# Designing a minibinder against yeast Vps24

A methionine on a helix near the C terminus of Saccharomyces cerevisiae vacuolar protein-sorting-associated protein 24 (Vps24) marked the middle of a hydrophobic strip in an otherwise highly charged site.

Target sequence: MDYIKKAIWGPDPKEQQRRIRSVLRKNGRNIEKSLRELTVLQNKTQQLIKKSAKKNDVRTVRLYAKELYQINKQYDRMYTSRAQLDSVRMKIDEAIRMNTLSNQMADSAGLMREVNSLVRLPQLRNTMIELEKELMKSGIISEMVDDTMESVGDVGEEMDEAVDEEVNKIVEQYTNEKFKNVDQVPTVELAANEEEQEIPDEKVDEEADRMVNEMRERLRALQN

Starting binder sequence: SRLAKRFLRKFYRALKADGYSDDDVLDAVEEAIRYFSSTEYRREGAELADIEVEMDDDELLAFMRA

Computed backbone of the complex, before any changes:
């Protein structure tokens, strides 16, 4: 069994590594897209809370606070997933180095658990399954199996009390009048007053060259 | 903005001249987005992120080569 998987007939190891890195970038992009979409939803929901609070519409404030709580939970899950993907990336890089040196794989079981946990996120499922397939083709992981059943006893999630507590905190933030930044400086007029002059093409090139040189120095520093 | 797009194209050329592979350039773009988000170029960093999310690897490379 392992003999056939170790004798992978891919085009060559560099092509396999390129596909793995490409899929990792795709997963990273999906996480970043989800985080930005959730940030937009957070901002919209906060504005609706502020409007309802100004009208003293407590019921509507509470409904939007429940929505904000769910959005915040999703944001936290996706934010944690970014760190988990970075961990997966580092373990894959180590496994590739070890395989190139003909050493044994370092921690295949741990990598499998992290990959499996990310597959369960709907936003990442398809791209993480693609990563799993590429890792099996390259021999970095052996076989994807449900090594156990999921916890079979946990169906009822009684979170109502914890949810109510967090929702009440959100409601208190917006109804205690400590939070009256909504009618702060009219930044819209300042932004409209800033009809930004387009940067001349010569200055755009100079500034782009500065950004490029700064990144080249940063990339060199990261190699150490 | 024109700055972010100009950066990408100059960055590609500079890194290819330094011997980076296309995959290394793609990874470097992701690092640039993370780095610039905490600098005076955070507006450009956000625009780079928007460009990267809308394109796959092949599309982004084609954009940078143009």

That methionine, target Met215, lay among Met211, Val212 and Leu219, against binder helices 1 and 2. Acidic binder residues also faced an arginine-rich helix near the target's N terminus. Nothing was tested at the bench: all structures and effects on binding were computed. Each candidate was made from, and compared with, the best design so far, called the template.

## The hydrophobic strip and its surroundings

The first candidate, p.Leu26Asp + p.Arg34Lys + p.Tyr41Trp, was expected to lower affinity. In binder helix 2, position 26 exchanged packing against target Arg25 for a salt bridge to Arg18, while Lys34 kept a positive charge near target Arg89. Loop residue Trp41 retained the hydrogen bond to target Glu207 and spread onto Arg210 and Glu214. Binder Asp23 and Asp24 lost salt bridges, a possible cost that could not be assigned to any one mutation.

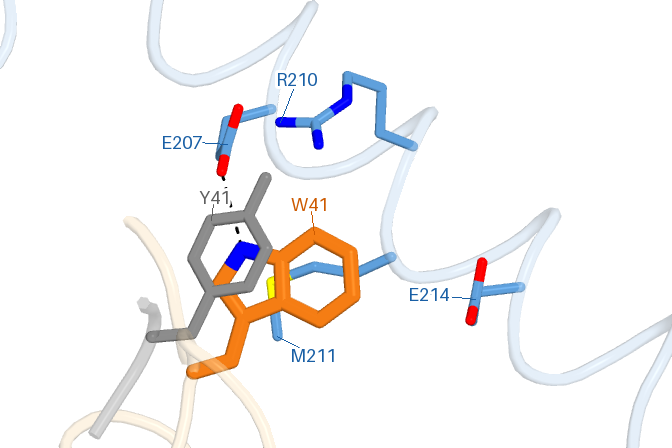
The p.Tyr41Trp site, with the old side chain gray, the new one orange, and target Glu207, Arg210, Met211 and Glu214 blue. In every panel, a dashed line is a polar contact in that particular model; the description keeps to bonds found in a majority of the models.

In helix 3, p.Ala49Trp appeared inconsequential for predicted binding. The alanine had grazed target Arg36, whereas the tryptophan rested against Glu32. A large ring may have had little to gain on such a charged surface, and the template stayed unchanged.

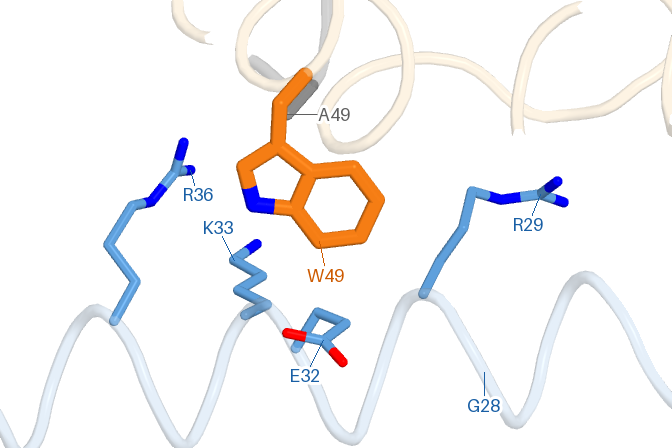
The p.Ala49Trp site with target Arg29, Glu32, Lys33 and Arg36.

In helix 1, p.Asp18Tyr rendered the modelled binder about as potent as before and was not kept. A salt bridge to target Arg216 gave way to a glancing contact with Arg220, suggesting that the charge pair was dispensable.

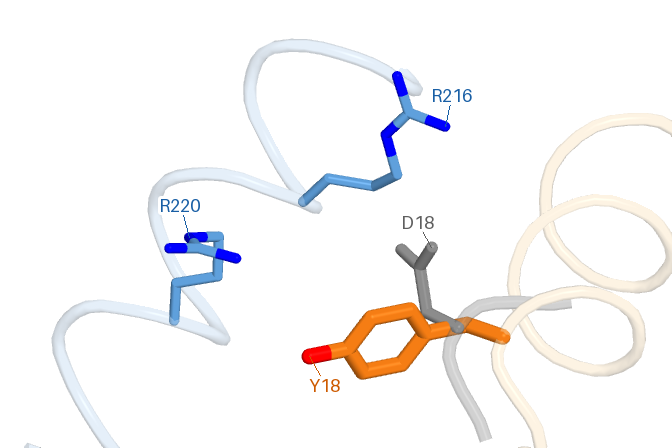
The p.Asp18Tyr site with target Arg216 and Arg220.

Also in helix 1, p.Phe11Val was expected to raise affinity slightly, and it entered the template. Phenylalanine had reached target Val212, Met215 and Leu219, while valine touched only Val212. The smaller side chain may have eased crowding, although the contacts alone did not explain the gain.

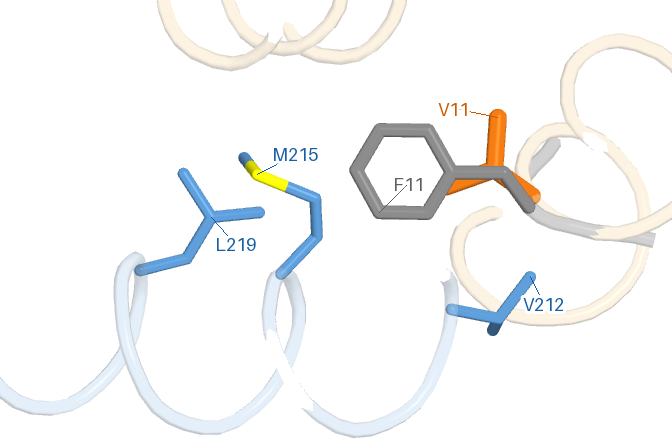
The p.Phe11Val site with target Val212, Met215 and Leu219.

The combination p.Asp23Glu + p.Tyr35Arg + p.Phe36Met appeared severely detrimental to predicted binding, and the binder could no longer be placed reliably. In the template's helix 2, Asp23 had paired with target Arg25, Tyr35 had leaned on target Arg218, and Phe36 had covered target Met211, Glu214 and Met215. An arginine facing Arg218 could have caused repulsion, but the individual effects were unresolved.

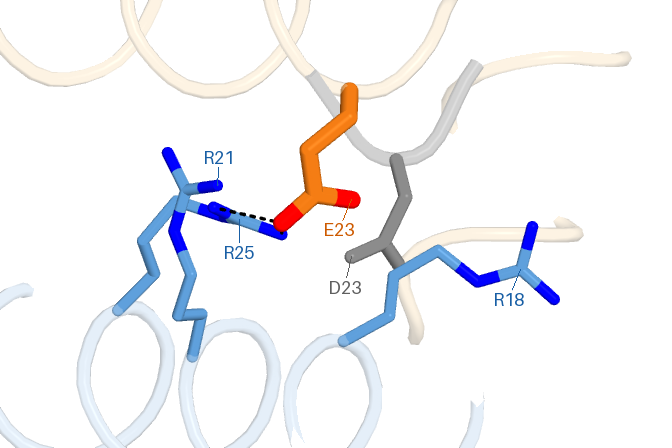
The p.Asp23Glu site with target Arg18, Arg21 and Arg25.

## The target's acidic stretch and the binder's first helix

In helix 3, p.Arg43Glu rendered the binder less potent in the prediction. Arginine had lain against Glu195 in an acidic target loop, whereas glutamate found no lasting partner. The reversed charge was probably unwelcome beside that loop.

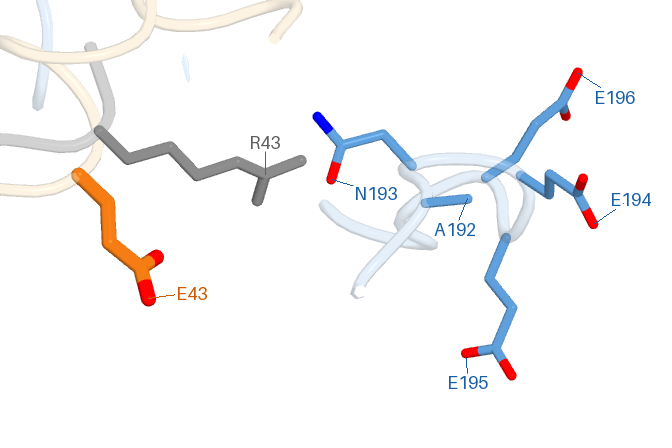
The p.Arg43Glu site with target Glu194, Glu195 and Glu196.

The helix 1 mutation p.Lys16Arg was expected to lower affinity. Neither side chain made a persistent contact with the target. Binder Phe36 slipped off target Glu214 and Met215, but nothing at the mutated position explained the result.

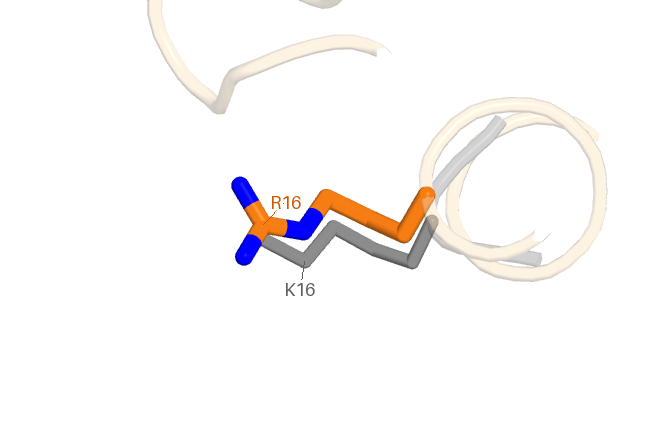
The p.Lys16Arg site, with no target residue near enough to draw.

On the same helix, p.Lys10Trp appeared detrimental to modelled binding. Tryptophan preserved the lysine's packing against target Asp205, Ala208 and Asp209 but gave up its salt bridge to Asp209. Lysine likely suited this spot because it offered both a hydrocarbon stem and a positive tip.

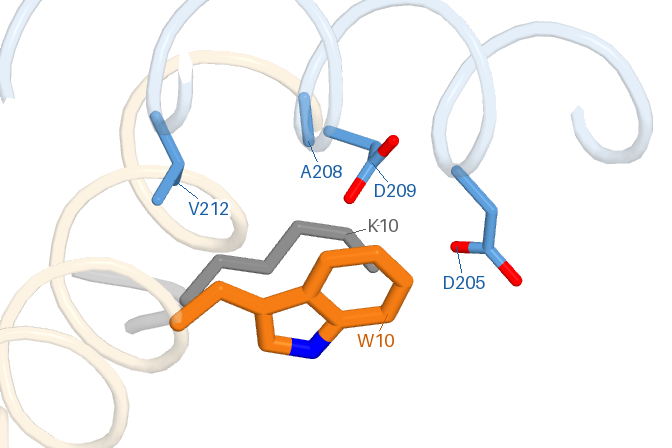
The p.Lys10Trp site with target Asp205, Ala208, Asp209 and Val212.

## The second helix and the target's arginines

The mutation p.Tyr35Ala rendered the binder less potent by prediction. Alanine still touched target Arg218, but binder Ala28 lost contact with target Leu219, and binder Glu30 no longer rested on target Arg25. The aromatic ring may have helped seat helix 2 in a way a methyl group could not.

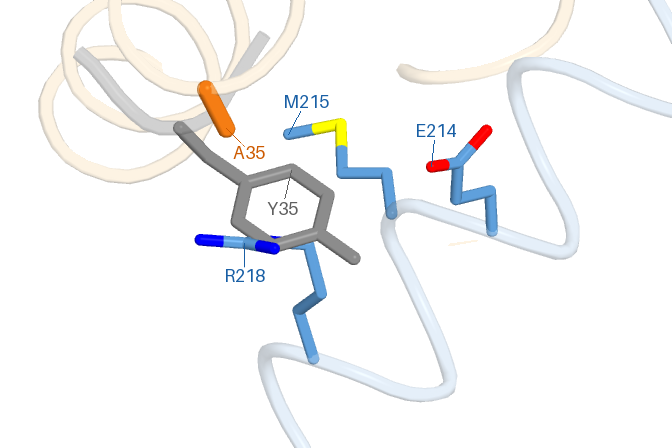
The p.Tyr35Ala site with target Glu214, Met215 and Arg218.

Earlier in that helix, p.Asp23Asn was expected to lower affinity. Aspartate had lain against target Arg18 and formed a salt bridge with Arg25, while asparagine made only a hydrogen bond to Arg25. Because the side chains were similar in size, the missing charge was the likely cause.

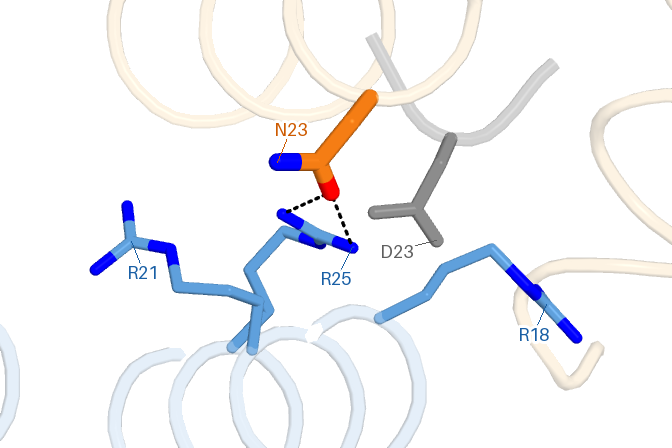
The p.Asp23Asn site with target Arg18, Arg21 and Arg25.

Together, p.Asp23Glu + p.Leu26Gln + p.Tyr41Lys appeared highly detrimental to computed binding, leaving no trustworthy bound arrangement. Binder Asp23 and Leu26 had both engaged target Arg25, and binder Tyr41 had hydrogen-bonded to target Glu207 while covering Met211. This was another collapse involving Glu23, which cast suspicion on the longer acid, though it was never tried alone.

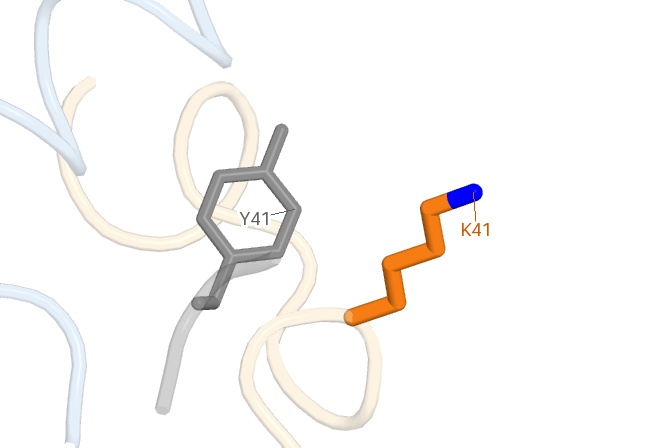
The p.Tyr41Lys site, with the old binder laid onto the new pose and no target residue near enough to draw.

## The two ends of the binder

In helix 3, p.Glu54Gly rendered the modelled binder slightly more potent and joined Val11 in the template. Neither glutamate nor glycine held a stable contact with the target, so the interface offered no explanation.

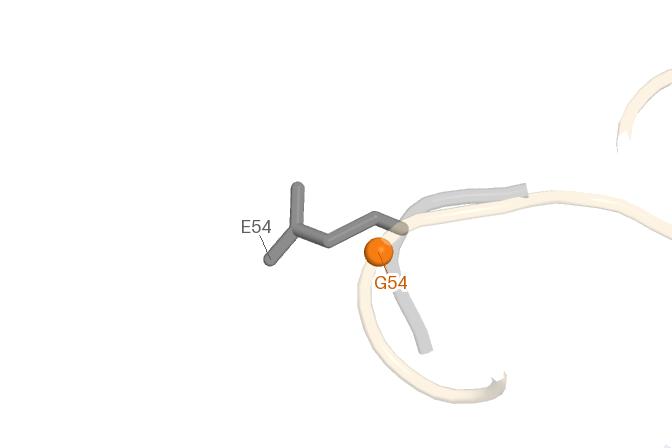
The p.Glu54Gly site, with no target residue near enough to draw.

The candidate p.Tyr35Gln + p.Met55Asp + p.Asp57Tyr was expected to lower affinity. Gln35 stayed against target Arg218 and added a hydrogen bond. Loop position 55 moved its backbone hydrogen bonding from target Arg29 to Ser22 and Lys26, also gaining a salt bridge to Lys26. In helix 4, Tyr57 merely rested on target Ser22 and Arg25, where aspartate had hydrogen-bonded to Ser22 and paired with Arg25 and Arg29. Losing that acid, or the ring at 35, may have outweighed the new bonds.

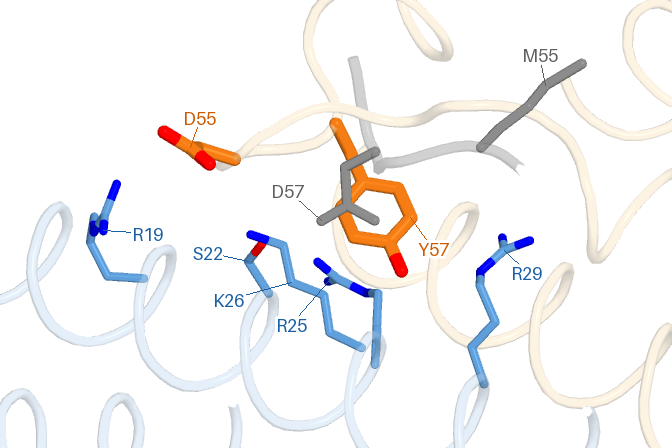
The p.Asp57Tyr + p.Met55Asp sites with target Ser22, Arg25, Lys26 and Arg29.

At the start of helix 1, p.Arg2Phe appeared to matter little for predicted binding and was not retained. Arginine had formed a salt bridge with target Asp201 and a hydrogen bond to the Ile199 backbone. Phenylalanine lay against target Asp201 and Val204 instead, apparently an even trade.

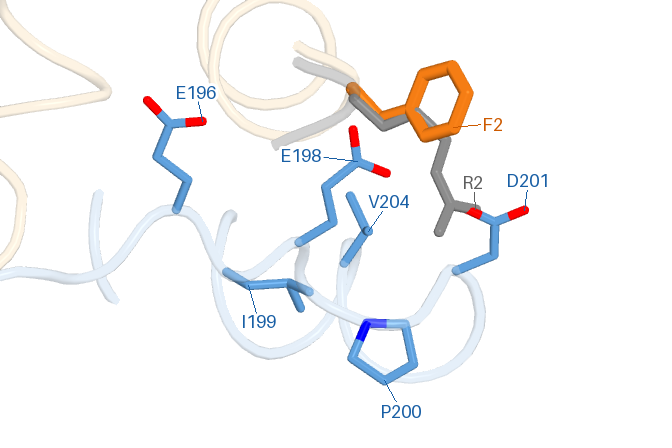
The p.Arg2Phe site with target Ile199, Asp201 and Val204.

The combination p.Arg2Val + p.Ala14Trp + p.Val53Glu rendered the binder more potent in the prediction and became the template. Val2 gave up the arginine's polar bonds and only brushed target Val204. In helix 1, Ala14 had scarcely reached target Val212 and Arg216, whereas Trp14 covered both, along with Met215 and Leu219. In helix 3, position 53 swapped packing against target Glu32 and Lys33 for a salt bridge to Lys33. Binder Val11 and Leu15 lost their contacts with the strip, and Asp18 its salt bridge. Both the broad ring and the new charge pair plausibly helped, but neither was isolated.

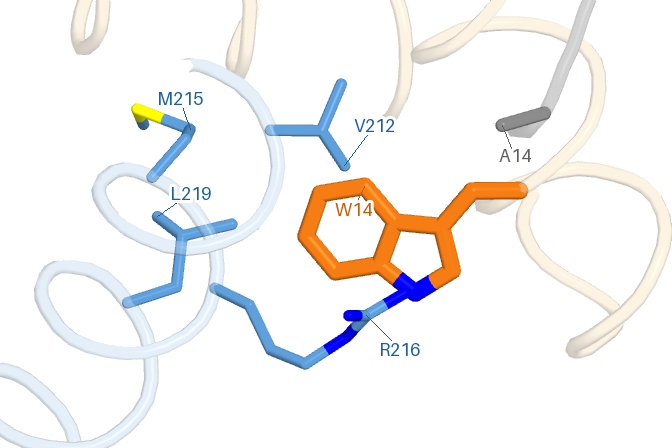
The p.Ala14Trp site with target Val212, Met215, Arg216 and Leu219.

## The whole interface

The best design carried p.Arg2Val + p.Phe11Val + p.Ala14Trp + p.Val53Glu + p.Glu54Gly. It was predicted to bind far better than the starting design, with moderate confidence in its interface.

Final binder sequence: SVLAKRFLRKVYRWLKADGYSDDDVLDAVEEAIRYFSSTEYRREGAELADIEEGMDDDELLAFMRA

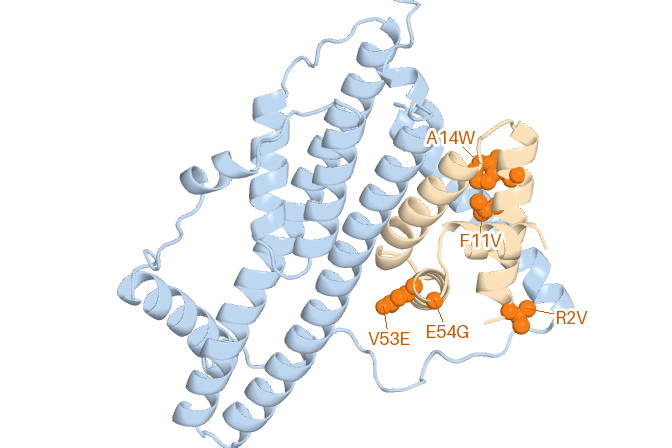
The final complex, with the target pale blue, the binder pale orange, and side chains that differ from the start as orange spheres.

The predictions favored hydrophobic cover for the target strip from Met211 to Leu219, supplied by binder Leu3, Phe7, Trp14, Phe36 and Tyr41, with a slight preference for valine over phenylalanine at 11. Around it they favored complementary charges: binder Arg6, Lys10 and Arg43 toward the target's acidic stretch, and binder Asp23, Asp24, Asp27, Glu30, Glu52, Glu53 and Asp57 toward its basic helix. Binder Glu31 and Tyr35 met target Arg218 with an acid and a ring. Several of these positions were never varied, so their roles rested on modelled contacts alone.

Binder positions 2, 18 and 49 tolerated the replacements tried. The predictions argued against neutralizing Asp23, trading the charge of Lys10 for bulk, reversing the charge of Arg43 or removing the ring of Tyr35, and they disfavored every candidate that changed several helix 2 contacts at once.